# Fitting a nanobody to an acidic sheet

How do you grip a surface crowded with carboxylates? Burying them costs their water, which a binder must repay with polar partners while also fitting the hydrophobic side chains nearby. That was the problem posed by the strands of a DUF2283 domain-containing protein from an unclassified Chloroflexota bacterium.

The target: MKVEYDPKHDVMNIELISNATIAESVELDDGVILDYSENKKIVSIEVMGVRKRISPQTLEAISFTVVRES

The starting nanobody: EVQLVESGGGLVQPGGSLRLSCAASGRTDSILRMGWFRQAPGQEREFVALIIWRGDGTDYSDSAKGRFTISRDNAKNTVYLQMNSLKPEDTGVYFCAARLKDPTGKFYWGQGTQVTVSS

Predicted structure:
Amino acid sequence: MKVEYDPKHDVMNIELISNATIAESVELDDGVILDYSENKKIVSIEVMGVRKRISPQTLEAISFTVVRES
Amino acid sequence: EVQLVESGGGLVQPGGSLRLSCAASGRTDSILRMGWFRQAPGQEREFVALIIWRGDGTDYSDSAKGRFTISRDNAKNTVYLQMNSLKPEDTGVYFCAARLKDPTGKFYWGQGTQVTVSS
């Protein structure tokens, strides 16, 4: 999984599956786009206007955690 | 790779209209979506509008809704932005952008066309 943020253009792309063929895209209102494979699985998510959604501090301090049951 | 060439910018009075065009060449069969961004002097580049190339769907920024219309001509590999009821705050360089299917997942950008709204 790869998350890319382009600060110059304020666009984020979340690639869930590398090198996937995109069969179709669906625009969700408010600048969010889902890319689907032929198997109808989401392979990437693209977000426009990221700064209006996420504070500047959050953009600079993204964390990733796998939550596990103990 | 894809090349994007914008045209149609100019000087217009408030309340006026302009139609921008962006012609794509190169790997145009791989285009997923195209759109427009703009940048005013001293400001960051901001999203204006996008259109899905393979399927249906358009999206607009809040400032563009109701005044701007994005459209496409797939036979000419061209995207258009019809801008109506223009205001001085719409002044800036308008950039065409394209997202392709390629594994890099990056946007491709044109050189920009200047739009100036001034009385």
């Amino acid at each position: 999984m790869k998350v890319e943020y382009d600060p110059k253009h304020d666009v984020m792309n979340i690639e869930l599956i590398s090198n996937a063929t995109i069969a179709e895209s669906v625009e969700l209102d408010d600048g969010v786009i889902l890319d689907y494979s032929e198997n109808k699985k989401i392979v990437s998510i693209e977000v426009m206007g990221v700064r209006k959604r996420i504070s500047p501090q959050t953009l600079e301090a993204i964390s990733f955690t796998v939550v596990r049951e103990s | 790779e894809v090349q994007l060439v914008e045209s149609g910018g100019g000087l217009v009075q408030p309340g006026g209209s302009l139609r921008l065009s962006c012609a794509a060449s190169g790997r145009t069969d791989s285009i997923l979506r195209m759109g427009w961004f703009r940048q005013a002097p001293g400001q960051e580049r901001e999203f204006v509008a996008l259109i899905i190339w393979r399927g249906d769907g358009t999206d607009y920024s809040d400032s563009a809704k109701g005044r701007f219309t994005i459209s496409r001509d797939n036979a000419k590999n061209t995207v258009y932005l019809q801008m109506n009821s223009l205001k001085p705050e719409d002044t800036g360089v308008y950039f065409c952008a394209a997202r392709l299917k390629d594994p890099t997942g990056k946007f491709y950008w044109g050189q920009g066309t200047q739009v100036t709204v001034s009385s």

Every structure and binding outcome here was computed, and none was measured. Numbering runs sequentially along each chain, without an antibody scheme.

## CDR2 and CDR3

The starting binder had no dependable pose, so its residues had no assignable partners. Our first design carried Leu50Thr, Asp59Asn and Pro103Lys. Predicted affinity decreased. The pose stayed uncertain, leaving no contacts to explain why, and the start remained the parent sequence, the one we built on.

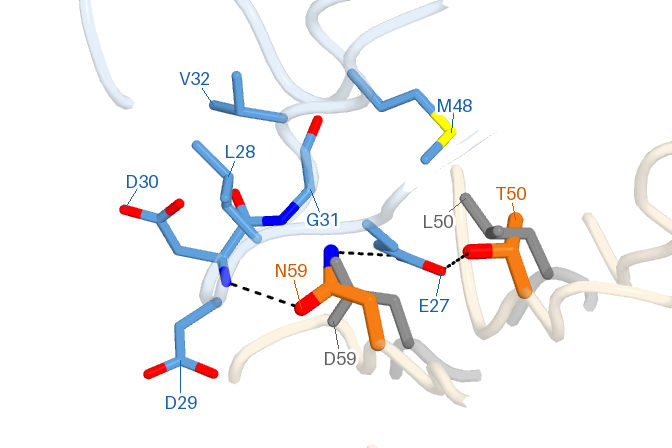
Asp59Asn and Leu50Thr with target Glu27, Asp29 and Met48; in close-ups, old side chains are gray, new ones orange and target residues blue. Only one of the repeated predictions is pictured each time, with dashes for its possible hydrogen bonds; the discussion ignores those that don't recur across predictions.

From that same unplaced binder came Leu50Ile, Arg54Lys and Gly105Leu. With these in place, predicted binding was stronger, and we kept them. A pose emerged: Ile50 lay against target Ile33 and Met48, Leu105 met target Lys2 and Glu15, and Lys54 grazed target Glu24 and Ser25. Added hydrophobic contact may have helped, though no swap was isolated.

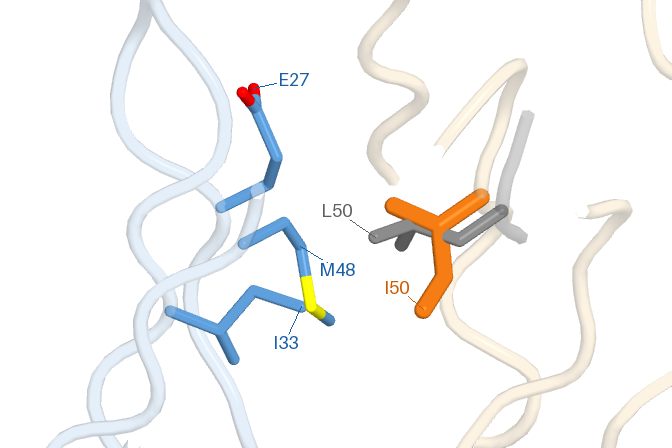
Leu50Ile with target Glu27, Ile33 and Met48.

Next came Ile52Val and Thr104Pro. Ile52 had rested on target Ser25 and Ile33, while Thr104 skimmed target Glu4. Once swapped, the binder was predicted to hold more tightly, and this became the parent sequence. Val52 retained those partners, and Pro104 met target Asn13. The pose shifted, and binder Asp56 formed backbone hydrogen bonds with target Ser25 and Glu27, a strand-like pairing that may explain the gain.

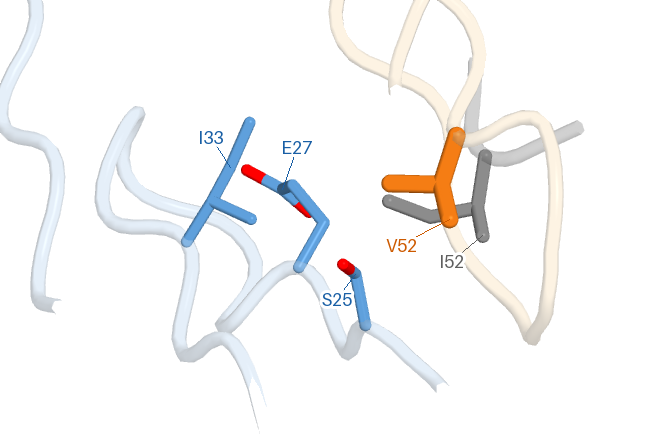
Ile52Val with target Ser25, Glu27 and Ile33.

Gly57Leu, Thr58Asp and Asp59Gly changed a stretch beside target Glu27, which Gly57 and Thr58 brushed and Asp59 approached with like charge. Predicted affinity fell sharply, so we discarded them. Leu57 reached target Val26 and Glu27, while Asp58 and Gly59 skirted target Glu27 and Asp30. The binder moved and lost backbone bonds to target Ser25, apparently without adequate compensation.

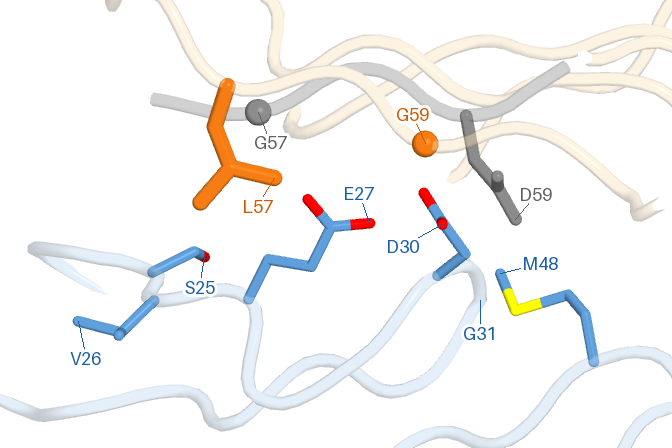
Gly57Leu and Asp59Gly with target Ser25, Val26, Glu27 and Asp30.

The following design combined Ile50Leu, Gly57Ser, Lys106Phe and Phe107Thr. Ile50 had touched target Met48, Gly57 had brushed target Glu27, Lys106 had no steady partner, and Phe107 had leaned on target His9. With these in place, modelled binding was stronger, and all were carried forward.

The pose shifted again. Leu50 covered target Ser25 and Ile33, and Ser57 hydrogen-bonded to the backbone of that serine. Phe106 spread across target Lys2, Glu4, Asn13 and Glu15, Thr107 hydrogen-bonded to target Asn13 and Glu46, and framework Glu44 formed a salt bridge with target Lys52. Backbone bonds to target Ser25 were lost here too, but the new contacts presumably outweighed them.

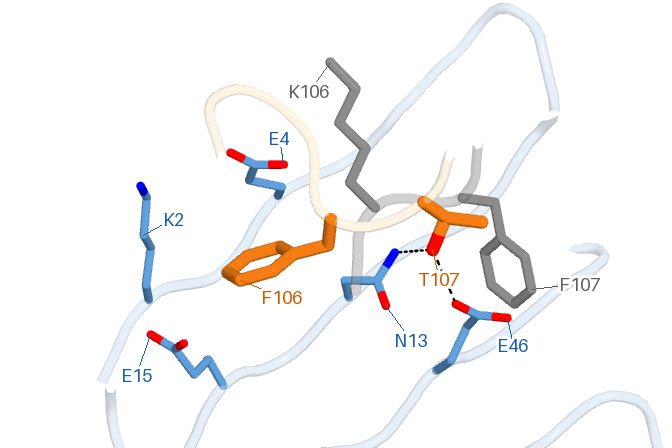
Lys106Phe and Phe107Thr with target Glu4, Asn13, Glu15 and Glu46, the old binder laid onto the new pose.

## The middle of the sheet

Binder Arg33 now lay against target Ile33 and formed salt bridges with target Asp35 and Glu46. Ser57 held target Glu24 and Ser25, and Lys101 touched target Asn19. Once Arg33Glu, Ser57His and Lys101Tyr were made, the binder was predicted to bind far more loosely, and we dropped them. No reliable pose survived. Glutamate facing acids suggested repulsion, although the other swaps could have contributed.

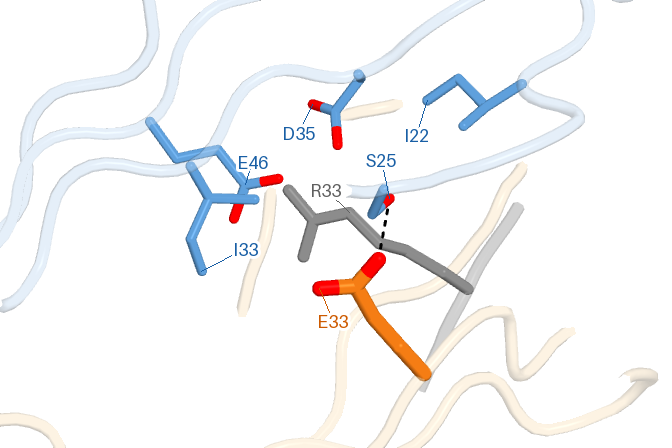
Arg33Glu with target Ile33, Asp35 and Glu46.

Arg33Tyr, Val52Pro and Asp59Leu altered that same arginine, a valine lying along target Ile22 through Ser25, and an aspartate hydrogen-bonded to the backbone of target Glu27. Predicted affinity dropped steeply, and the parent sequence stood. The binder could no longer be placed with confidence; neither the salt bridges nor the aspartate's bond could have been made by these replacements.

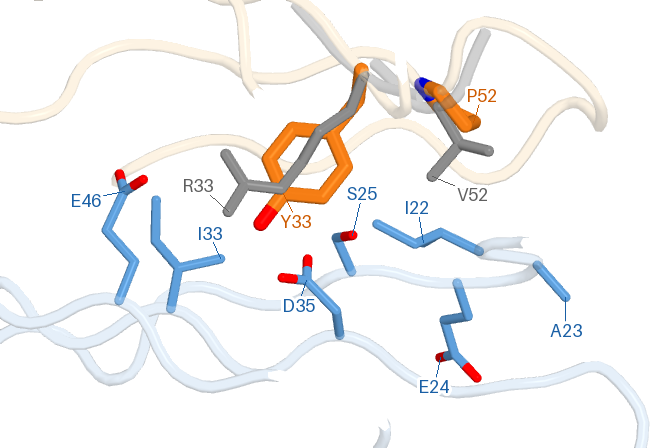
Arg33Tyr and Val52Pro with target Ile22, Ser25, Asp35 and Glu46, the variant laid onto the earlier pose.

Arg99Leu came alone, replacing a hydrogen-bond partner of target Ser44. With leucine in place, predicted binding was stronger, and we kept it. Leu99 made only glancing contact with target Asn13, Ile22, Asp35, Ser44 and Glu46, but binder Leu105, Phe106 and Thr107 gained packing against target Glu15, Asp6 and Glu46, respectively. Perhaps the shorter side chain let CDR3 settle. Even on this acidic face, an arginine could be dispensable.

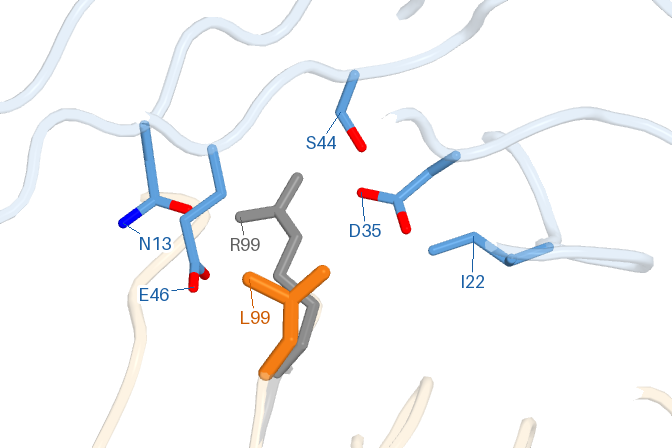
Arg99Leu with target Asn13, Ile22, Asp35, Ser44 and Glu46.

Then came Arg33Glu, Val52Leu, Ser57Gly and Thr107Tyr. These replaced the bridging arginine, the valine and serine along the target strand around Glu24, and the threonine bonded to target Asn13 and Glu46. Once they were made, the binder was expected to hold much more loosely, and we set them aside. The pose became uncertain, plausibly because target Glu46 lost polar partners and faced another acid.

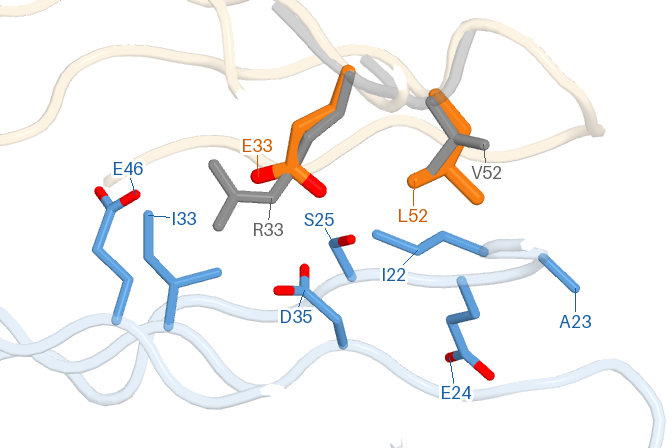
Val52Leu and Arg33Glu with target Ile22, Glu24, Asp35 and Glu46, the variant laid onto the earlier pose.

Arg33Tyr, Ser57Asp and Leu99Phe again changed the salt-bridging arginine, together with the serine beside target Glu24 and the lightly engaged leucine. Predicted affinity decreased greatly, and the parent sequence stayed. No trustworthy pose formed. Lost charge pairing, an added acid or crowding could each have been responsible.

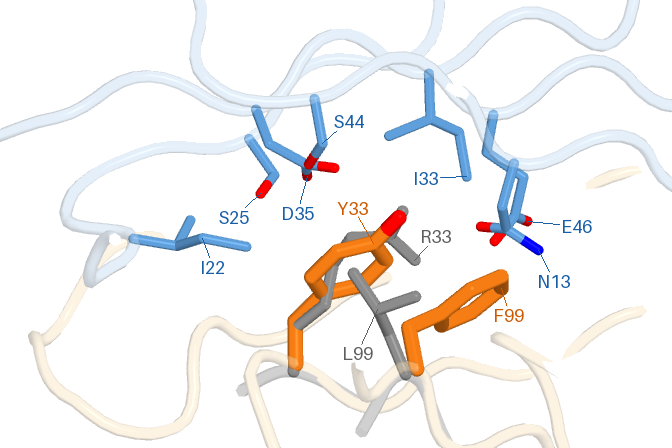
Arg33Tyr and Leu99Phe with target Asn13, Asp35 and Glu46, the variant laid onto the earlier pose.

## The flanking strands and loop contacts

Asp59 touched target Val26 and bonded to the Glu27 backbone, Lys101 then lacked a steady partner, and Phe106 rested on target Asp6. With Asp59Tyr, Lys101Arg and Phe106Pro in place, predicted binding was far weaker, and we rejected them. The pose dissolved even with Arg33 retained, suggesting that the flanks mattered too.

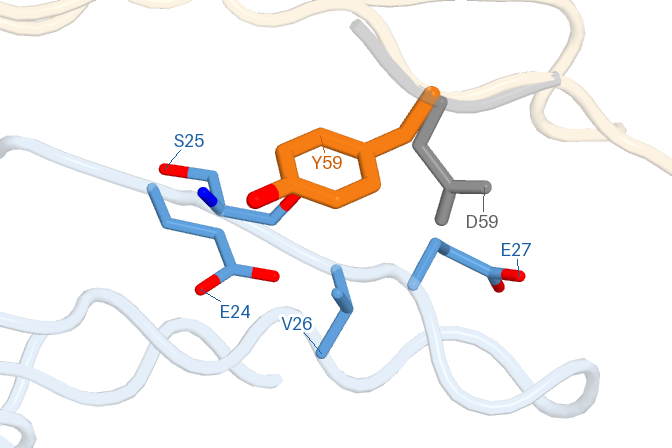
Asp59Tyr with target Ser25, Val26 and Glu27, the variant laid onto the earlier pose.

Leu32Phe, Arg33Gln, Pro104Leu and Leu105His replaced the partners of target Ile22, the Asp35 and Glu46 pair, Glu4 and Glu15, respectively. Once swapped, the binder was predicted to grip far more loosely, so none was retained. Its placement was unresolved. Glutamine could donate hydrogen bonds but offered no charge, one possible cause among several.

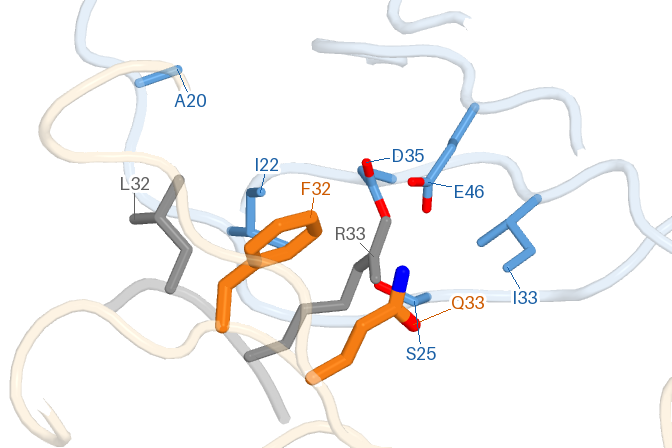
Arg33Gln and Leu32Phe with target Ile22, Asp35 and Glu46.

Arg33Tyr, Pro104Thr and Thr107Arg changed the bridging arginine, the proline against target Glu4 and the threonine bonded to target Asn13 and Glu46. Predicted affinity decreased markedly, leaving the parent sequence unchanged. Again no pose was credible. In this combination, an arginine at 107 apparently could not stand in for the one at 33.

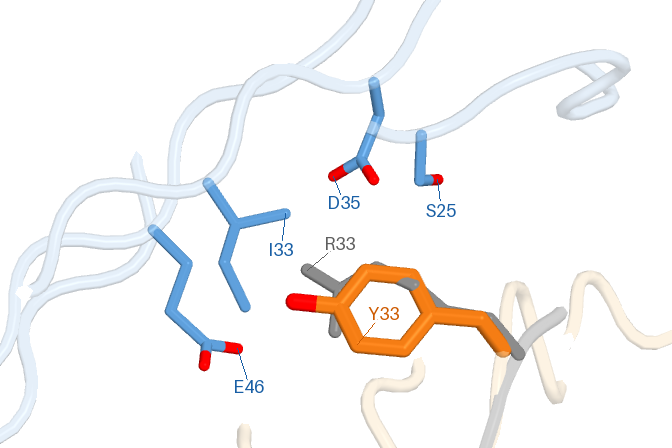
Arg33Tyr with target Ile33, Asp35 and Glu46, the variant laid onto the earlier pose.

Met34Thr, Trp53Phe and Gly55Thr altered residues with no consistent target contact. With these in place, computed binding was stronger, and they joined the parent sequence. Thr55 nestled against target Ala23 and hydrogen-bonded to its backbone, while Thr34 and Phe53 stayed unengaged. Binder Lys54 gained a salt bridge to target Glu38, and Ser57 released its contacts. CDR2 seemed to have found a better seat, though the credit could not be divided.

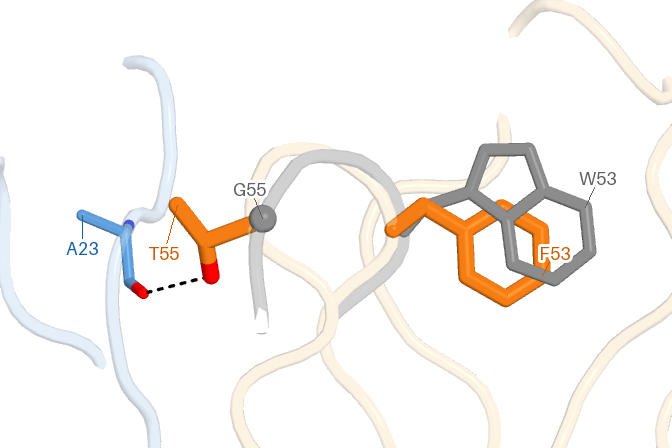
Gly55Thr and Trp53Phe with target Ala23.

Val52Ser, Asp59Ile, Leu99Asn and Phe106Arg followed. The old residues had met target Ile22 through Ser25, Val26 and Glu27, the area around Asp35, and Asp6, respectively. Once these swaps were made, the binder was predicted to bind much more loosely, and we discarded them. It had no convincing pose, perhaps because so much nonpolar surface went along with the aspartate's hydrogen bond.

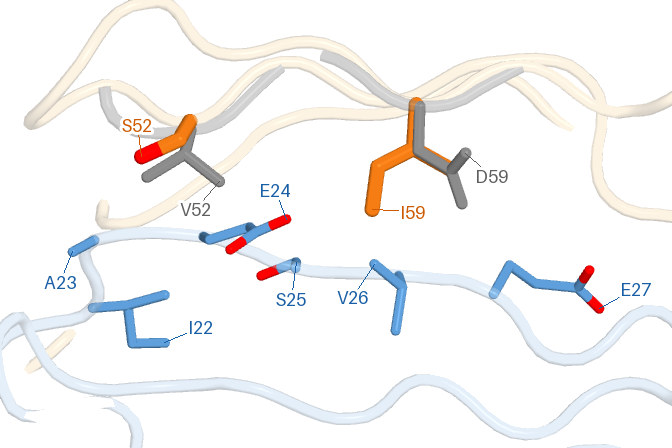
Asp59Ile and Val52Ser with target Ile22, Ser25, Val26 and Glu27, the variant laid onto the earlier pose.

## The acid pair and the CDR3 contact patch

Arg33Tyr on its own replaced the side chain spanning target Ile33, Asp35 and Glu46. Predicted affinity fell drastically, and arginine stayed. This swap alone erased any reliable pose, most likely because tyrosine could not balance the acids. That also meant its companions in earlier designs could not be judged from those results.

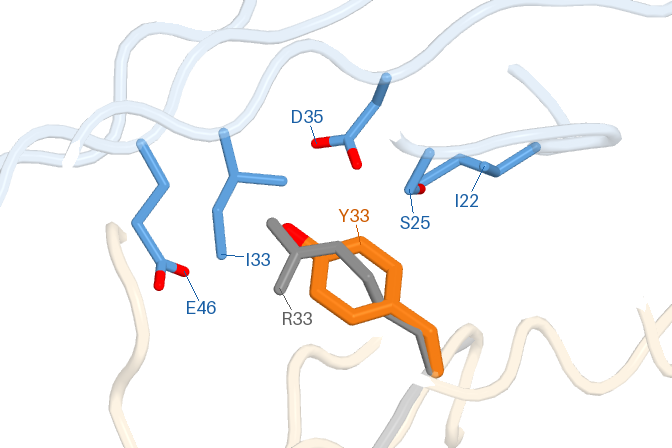
Arg33Tyr with target Ile33, Asp35 and Glu46, the variant laid onto the earlier pose.

Phe106Asn, also alone, replaced the ring against target Asp6. With asparagine in place, predicted binding was weaker, so phenylalanine remained. The pose held, but Asn106 merely grazed target Asn13. Binder Thr107 lost its packing against target Glu46, and framework Arg45 its bond to the target His9 backbone. The ring's bulk had probably supported those contacts.

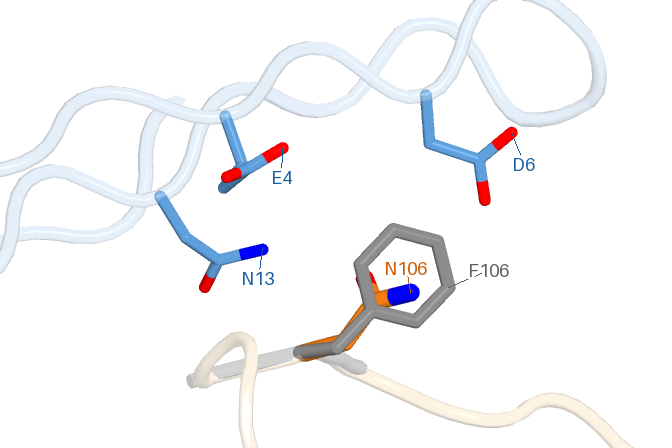
Phe106Asn with target Glu4, Asp6 and Asn13.

## The whole interface

The best design was the one completed by Met34Thr, Trp53Phe and Gly55Thr. It had a confident modelled interface and was predicted to bind far better than the start.

Its sequence: EVQLVESGGGLVQPGGSLRLSCAASGRTDSILRTGWFRQAPGQEREFVALIVFKTDSTDYSDSAKGRFTISRDNAKNTVYLQMNSLKPEDTGVYFCAALLKDPPLFTYWGQGTQVTVSS

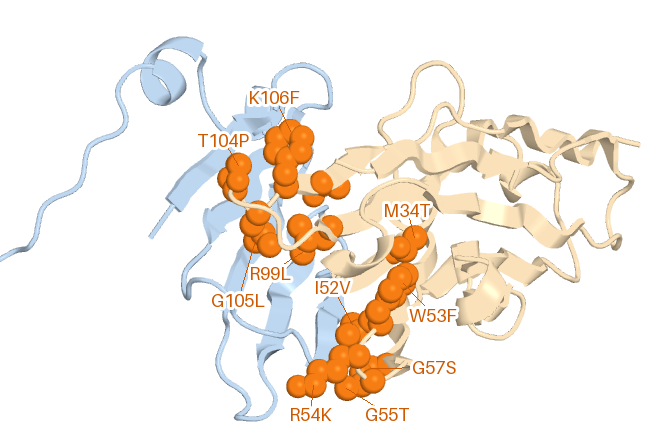
The final complex, with the target pale blue, the binder pale orange and side chains differing from the start as orange spheres.

What did this target want? Above all, the predictions favored arginine at binder position 33, lying over target Ile33 and pairing with Asp35 and Glu46. Single swaps also favored leucine over arginine at 99, and phenylalanine over asparagine at 106.

With less direct evidence, they favored compact hydrophobic residues at 32, 50 and 52, and polar partners for the target's exposed backbone at Thr55 and Asp59. Binder Thr107 supplied a hydroxyl for target Asn13 and Glu46, while binder Lys54 and Glu44 paired with target Glu38 and Lys52. Framework Phe37 and Trp109 covered target Met48.

The predictions argued against neutralizing or reversing the charge at 33, or stripping bulk from 106. Every design replacing Asp59 also fared worse, although always alongside other swaps. On this acidic sheet, the models favored positive charge at specific places, supported by close packing and hydrogen bonds.